The binder covers a mixed surface on the DNA-binding domain of an excisionase-family protein from Paenibacillaceae: an extended stretch near the N-terminus, the end of a short helix with its following loop, and one face of a helix near the C-terminus. All structures and binding outcomes here are computed predictions, and none comes from an assay.

Target sequence: MINTNQGQIIKRNMLTFTEAWEDVFEKSISKDKLYAEVRSGRIPHTKIGSKIIFRRDTLEAWFQQQENVNHRVE

Starting nanobody: QVQLVESGGGLVQAEGSLRLSCLVSGDTSNYRSMGWYRQAPGKQREFVARIYRDGSTFYADSVRGRFTISKDNSKKTLYLQMGSLQPEDTAVYYCRLGPRSRYWGQGTQVTVSS

This is the structural model for those sequences.
Amino acid sequence: MINTNQGQIIKRNMLTFTEAWEDVFEKSISKDKLYAEVRSGRIPHTKIGSKIIFRRDTLEAWFQQQENVNHRVE
Amino acid sequence: QVQLVESGGGLVQAEGSLRLSCLVSGDTSNYRSMGWYRQAPGKQREFVARIYRDGSTFYADSVRGRFTISKDNSKKTLYLQMGSLQPEDTAVYYCRLGPRSRYWGQGTQVTVSS
Repeated sequence: MINTNQGQIIKRNMLTFTEAWEDVFEKSISKDKLYAEVRSGRIPHTKIGSKIIFRRDTLEAWFQQQENVNHRVE
Repeated sequence: QVQLVESGGGLVQAEGSLRLSCLVSGDTSNYRSMGWYRQAPGKQREFVARIYRDGSTFYADSVRGRFTISKDNSKKTLYLQMGSLQPEDTAVYYCRLGPRSRYWGQGTQVTVSS
């Protein structure tokens, strides 16, 4: 392998709202829309106090589940 | 505008190793990461590993410690080094930009014999 970064850094599994929006959703929807989807219960998450927390592994699995229908028409 | 071409699949014995490559062409500036996924016969496609622009990584639990994702930016190539392969790793492997990108490669078959 030719990736020479000093030591491979493993991304954290626990994500803040903004980290998920940037790293997982890649800003493909607005923060307001992501918030609305979380409030409606449509996106798997948890809360610590008032903070919305996601798990990276859970979101990766959730996307694959949603996409496996190949032809999602809404 | 973006193309992804996987290669390096094949038949390998259990406990063996294999390295997959994914050549990326086109404009990837809107994506913060690239990843590998796999789909075994009769199963849903699942996440395998992801590497971010800064070189950090994230792996599915089922492959942690056995697989290593890496990239070579000068060659625009994403790699997946697979070790300690088991028959359960048999699948078509796909590379993908970000976790939500619609850009997929055509896949490369990995078959691990028992």

Residues are numbered sequentially along each chain, not by an antibody scheme. The nanobody's CDR2 runs alongside the target's Gln8 to Lys11, its framework meets the helix around Glu60, and its CDR3 reaches Val24, Phe25, Glu26 and Phe63. Each candidate edits the template, meaning the best nanobody so far.

## Candidate 1: P99I and R100S

In CDR3, Pro99 rests against the target's Val24, Glu26 and Phe63, while Arg100 touches Phe25 and Phe63 and hydrogen-bonds to Ser28. With P99I and R100S, the binder is predicted to bind more tightly, and this becomes the template. Ile99 keeps proline's partners, Ser100 only grazes the target, and the binder's Arg32 and Tyr37 lose hydrogen bonds. The contacts don't explain the gain, and neither edit can be credited alone.

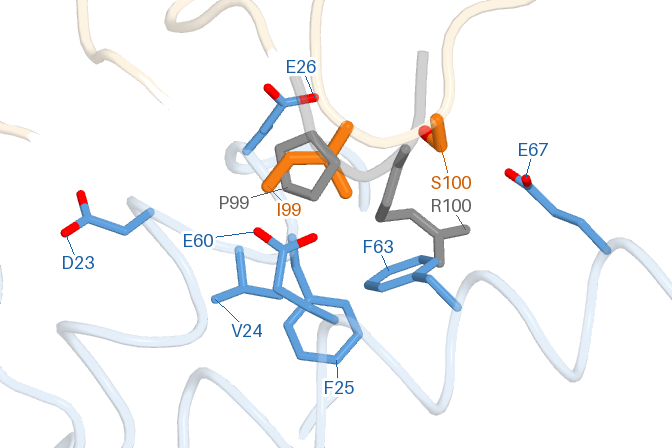
P99I and R100S near the target's Val24, Phe25, Glu26 and Phe63, with old side chains gray, new ones orange and target residues blue. Dashes in these pictures mark polar contacts in a single prediction; only those that persist from model to model count as bonds in the text.

## Candidate 2: F58Y and G98Q

Phe58 in CDR2 lies against the target's Asn13, Arg56 and Asp57, and Gly98 in CDR3 just brushes Glu26. The variant's predicted affinity comes out far behind the template's. It finds no reliable placement on the target. Either the added hydroxyl or a side chain replacing glycine could be responsible.

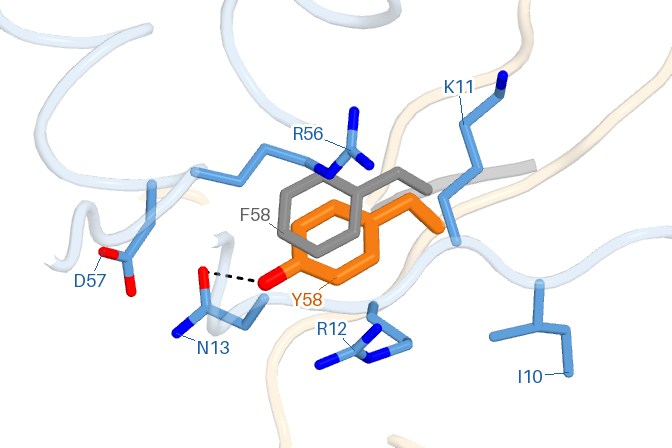
F58Y near the target's Lys11, Asn13, Arg56 and Asp57.

## Candidate 3: I99L

Ile99 touches the target's Val24, Glu26 and Phe63. Swapping in leucine is expected to leave a weaker binder. Leu99 keeps Val24 and Phe63 but loses Glu26. The two side chains are equally large and similarly hydrophobic, so the position of the branch probably matters.

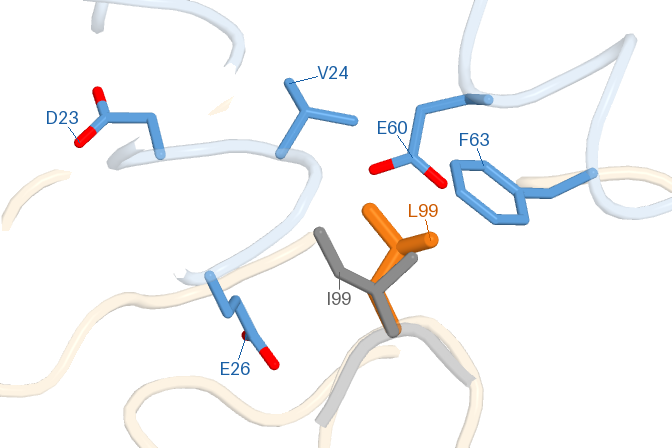
I99L beside the target's Val24, Glu26 and Phe63.

## Candidate 4: T57V

Thr57 in CDR2 touches the target's Gln8 and pairs with Ile9 and Lys11 through backbone hydrogen bonds. The computed effect of T57V on binding is favorable, and it joins the template. Val57 preserves these interactions and adds contact with the target's Ile10. Exchanging a hydroxyl for a methyl keeps the branched shape that suits a strand while plausibly giving Ile10 a better nonpolar neighbor.

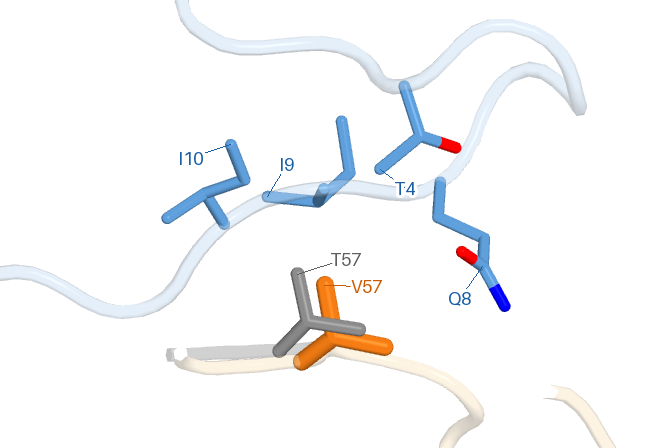
T57V beside the target's Gln8, Ile9 and Ile10.

## Candidate 5: Y59F and S100T

In this template, Tyr59 only skims the target's Gln8, and Ser100 skims Glu26, Phe63 and Glu67. By the model's reckoning, the variant is a stronger binder, so both edits carry forward. Phe59 stays peripheral, near the target's Thr4. Thr100 settles against Phe25 and Phe63 and hydrogen-bonds to Glu26, including through the backbone, and the binder's Tyr31 now meets Glu26 too. Threonine's methyl and hydroxyl seem suited to this partly aromatic, partly polar spot, though its share of the gain is not isolated.

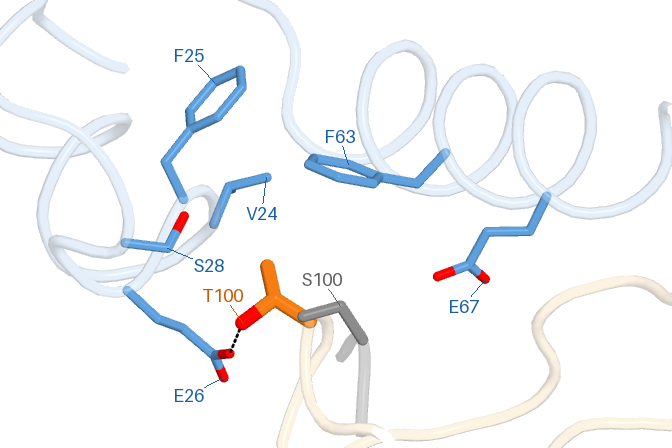
S100T among the target's Phe25, Glu26, Phe63 and Glu67.

## Candidate 6: S33G and R50Y

Ser33 in CDR1 lightly touches the target's Glu26, and Arg50 in CDR2 forms a salt bridge with Glu60. In this variant, predicted recognition of the target is poorer. Gly33 makes no lasting contact, and Tyr50 hydrogen-bonds to Glu26 in place of the bridge. The binder's Ile99 also loses Phe63, and its Tyr31 loses Glu26. Giving up the charge pair is a likely cost, though the glycine may contribute.

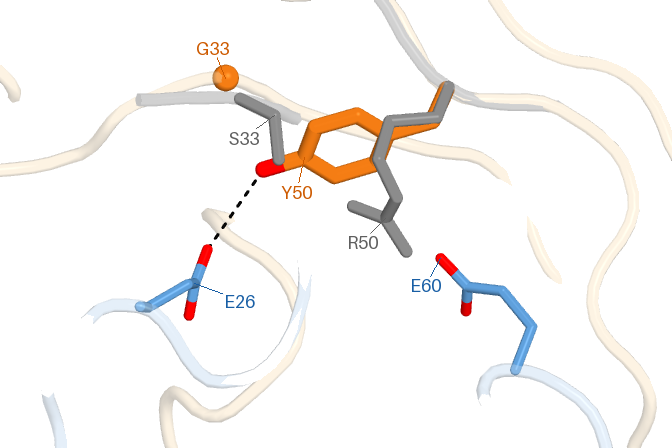
R50Y and S33G with the target's Glu26 and Glu60.

## Candidate 7: V57I and T100R

Val57 sits against the target's Gln8 and Ile10, while Thr100 engages Phe25, Glu26 and Phe63. With V57I and T100R, the modelled binder holds the target far less tightly. Ile57 reproduces valine's contacts, backbone pairing included. Arg100 keeps Phe63 and reaches Ser28 but abandons Phe25 and Glu26, which makes it the likelier culprit.

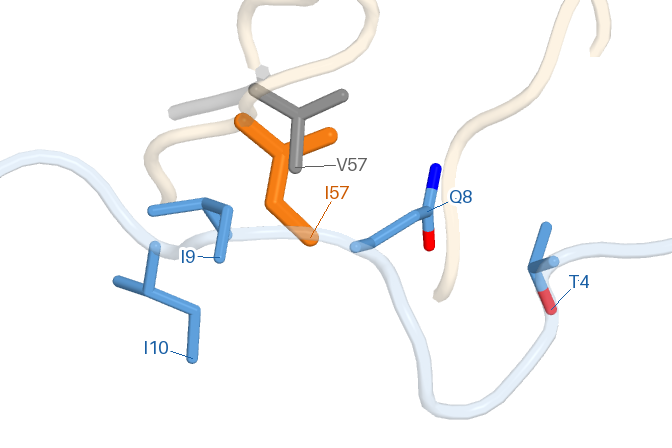
V57I beside the target's Gln8, Ile9 and Ile10.

## Candidate 8: I99S

Ile99 contacts the target's Val24, Glu26 and Phe63, and in this template also makes a backbone hydrogen bond to Glu26. The computed affinity of the I99S variant falls behind. Ser99 retains Val24, Glu26 and the hydrogen bond but no longer reaches Phe63, and the binder's Tyr31 slips off Glu26. Serine is probably too small and polar to cover the aromatic ring.

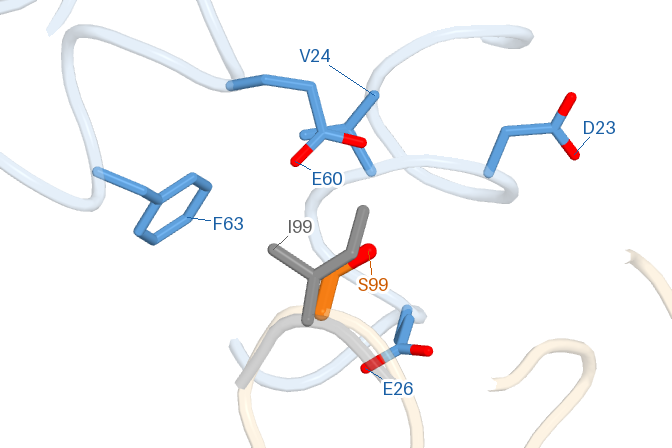
I99S near the target's Val24, Glu26 and Phe63.

## Candidate 9: F58K and I99D

Phe58 now touches the target's Lys11 as well as Asn13, Arg56 and Asp57, and Ile99 spans Val24, Glu26 and Phe63. Swapping in lysine and aspartate is predicted to leave a much weaker binder. No convincing complex forms. In the template's arrangement, Lys58 would face the positive Lys11 and Arg56, and Asp99 would sit among nonpolar groups beside Glu26, so either could be disruptive.

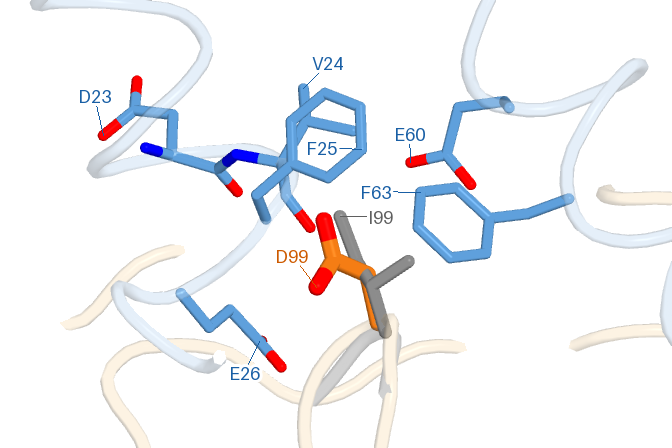
I99D, laid onto the earlier design's pose, near the target's Val24, Glu26, Glu60 and Phe63.

## Candidate 10: R50T and G98R

Arg50 pairs with the target's Glu60, and Gly98 lies at the edge of Glu26. The predicted effect of these edits is strongly unfavorable. The model cannot dock the variant with any certainty. Threonine cannot supply the salt bridge, and arginine may be too bulky for position 98, even with acidic target residues nearby.

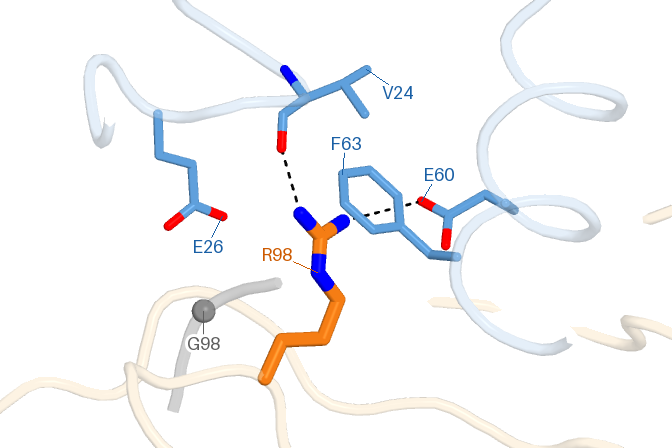
G98R near the target's Val24, Glu26, Glu60 and Phe63.

## Candidate 11: G98Y

Gly98 makes only glancing contact with the target's Glu26. By the model's reckoning, G98Y gives a far weaker binder. Again there is no dependable binding mode, this time from a single edit. Together with the glutamine and arginine variants, this suggests that the loop needs glycine's small size or backbone freedom here.

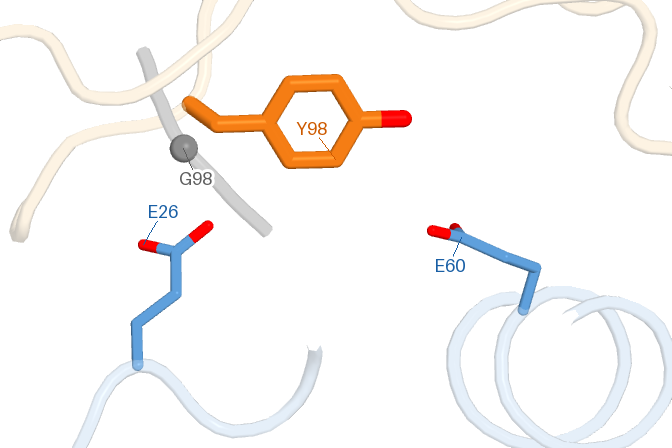
G98Y with the target's Glu26 and Glu60.

## Candidate 12: D54G and F58V

Asp54 in CDR2 grazes the target's Lys11, while Phe58 contacts Lys11, Asn13, Arg56 and Asp57. Modelled recognition of the target is much poorer in this variant. Gly54 has no stable partner, and Val58 keeps only Lys11 and Arg56. The binder's Phe47 also loses Glu60, and its Ser56 loses Ile9. Valine probably cannot fill the space the ring occupies, although D54G may add to the damage.

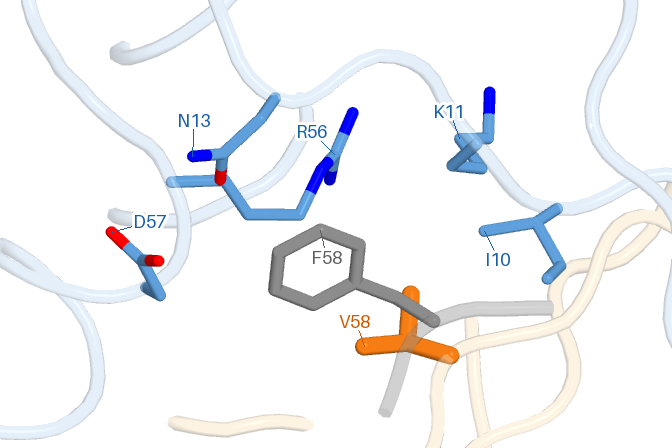
F58V among the target's Lys11, Asn13, Arg56 and Asp57.

## Candidate 13: V57Y and I99Y

Val57 touches the target's Gln8 and Ile10 and pairs with the backbone of Ile9 and Lys11, while Ile99 meets Val24, Glu26 and Phe63. With both tyrosines, the binder is expected to bind far less tightly. Tyr99 keeps the old partners and adds a hydrogen bond to Glu60, but Tyr57 loses the pairing with Ile9. The binder's Ile69 also loses its backbone bond to Gln8, and Thr100 leaves Phe25. The larger rings seem to displace neighboring interactions worth more than the new ones.

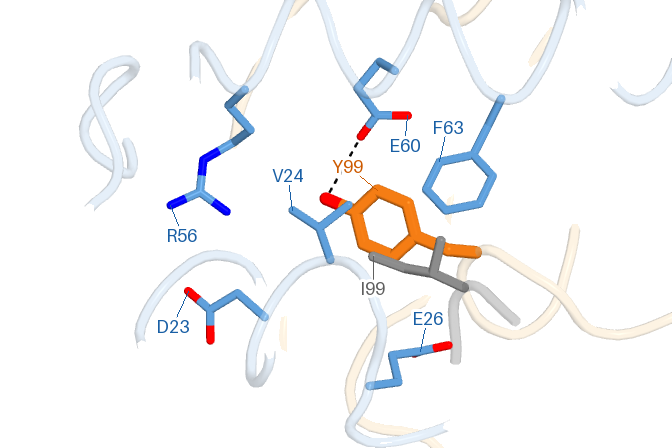
I99Y among the target's Val24, Glu26, Glu60 and Phe63.

## Candidate 14: V57D and F58S

Val57 and Phe58 together cover the target's Gln8, Ile10, Lys11, Asn13, Arg56 and Asp57. This variant's predicted affinity trails the template's by a wide margin. Its position on the target is unresolved. Aspartate is a poor strand former and a poor neighbor for Ile10, and serine offers little of the ring's surface, so both may weaken CDR2's hold.

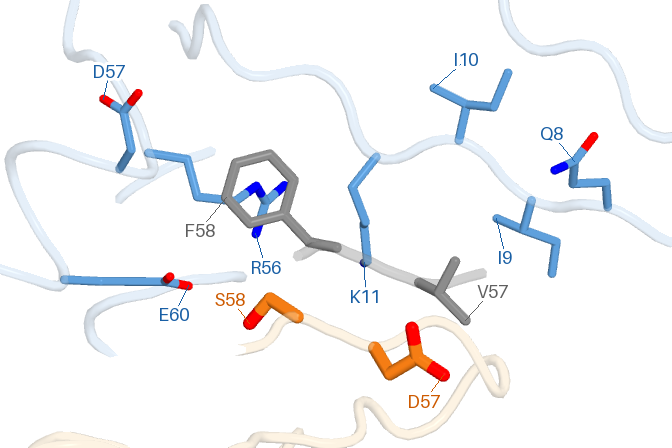
F58S and V57D near the target's Ile10, Lys11, Arg56 and Asp57.

## Candidate 15: F58D

Phe58 bridges the target's Lys11 and Asn13 on one side and Arg56 and Asp57 on the other. Swapping in aspartate leaves a much weaker binder in the model. Asp58 loses those contacts and lies near the like-charged Glu60, and the binder's Val57 comes away from Ile10. Lost packing and repulsion probably both count: despite its charged residues, this site seems to want a broad, nonpolar ring.

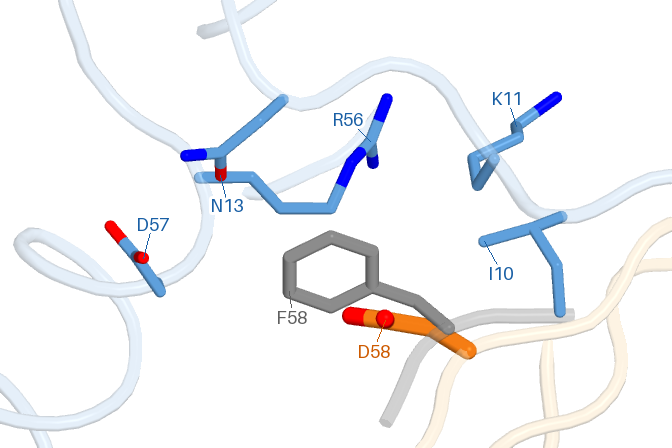
F58D among the target's Lys11, Asn13, Arg56 and Asp57.

## Candidate 16: Y52W and T100R

Tyr52 in CDR2 touches the target's Lys11 and Asp23 and hydrogen-bonds to Arg56, while Thr100 engages Phe25, Glu26 and Phe63. The computed effect of the pair is heavily unfavorable. Trp52 still touches Lys11 and Arg56 but loses Asp23 and the hydrogen bond, and Arg100 keeps only Phe63. Each edit removes polar contacts, and since T100R also appears in candidate 7, tryptophan's own cost is uncertain.

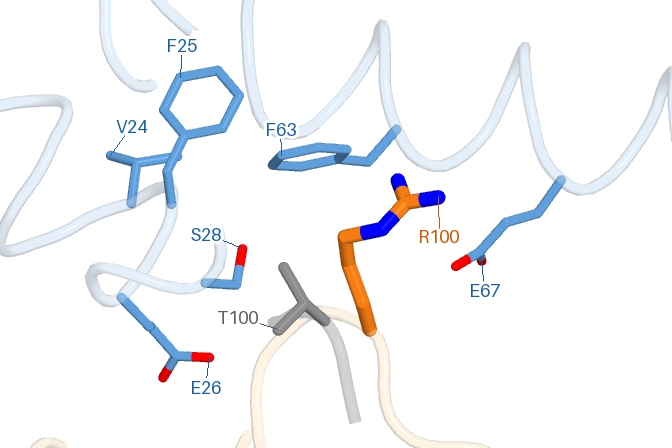
T100R near the target's Phe25, Glu26, Ser28 and Phe63.

## Candidate 17: R96G

Arg96 in CDR3 forms a salt bridge with the target's Glu67. By the model's reckoning, the R96G variant is a far weaker binder. Gly96 has no persistent contact, and the binder's Tyr31, Tyr52 and Phe58 lose Glu26, Asp23 and Lys11, respectively. The bridge probably helps position the whole binder, though glycine may also loosen the loop.

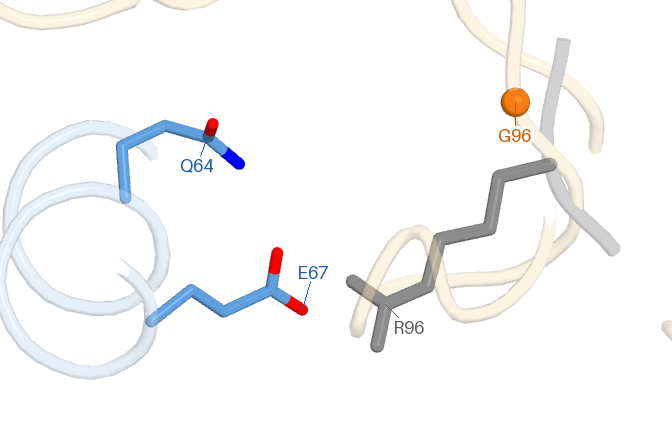
R96G with the target's Gln64 and Glu67.

## What this target wants

The best design is candidate 5, which differs from the start by T57V, Y59F, P99I and R100T. It is predicted to bind far better than the starting nanobody, through a confidently modelled interface.

Final sequence: QVQLVESGGGLVQAEGSLRLSCLVSGDTSNYRSMGWYRQAPGKQREFVARIYRDGSVFFADSVRGRFTISKDNSKKTLYLQMGSLQPEDTAVYYCRLGITSRYWGQGTQVTVSS

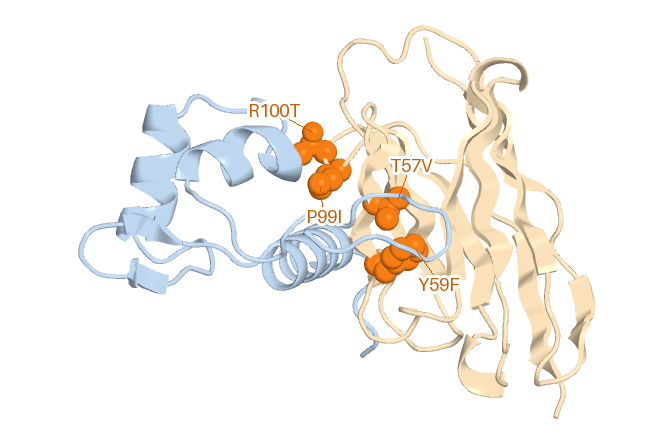
The final complex, with the target pale blue, the binder pale orange and side chains that differ from the start as orange spheres.

Along the target's N-terminal stretch, the predictions favor backbone pairing with Ile9 and Lys11, supported by a compact, nonpolar valine at binder position 57. Beside it, they favor keeping Phe58 against the target's Asn13, Arg56 and Asp57, and Tyr52 with its hydrogen bond to Arg56. The target's acidic Glu60 and Glu67 are best met, among the variants tried, by the binder's Arg50 and Arg96.

At the patch formed by the target's Val24, Phe25, Glu26 and Phe63, the predictions favor branched side chains: isoleucine at binder position 99 and threonine, with its hydrogen bonding, at 100, both preceded by Gly98. They argue against bulk at 98, a small or charged residue at 58, leucine or serine at 99, and removal of either salt bridge. Variants with tyrosine or aspartate at 57 or 99, or with arginine restored at 100, are also predicted to bind poorly, though those edits only appear alongside others.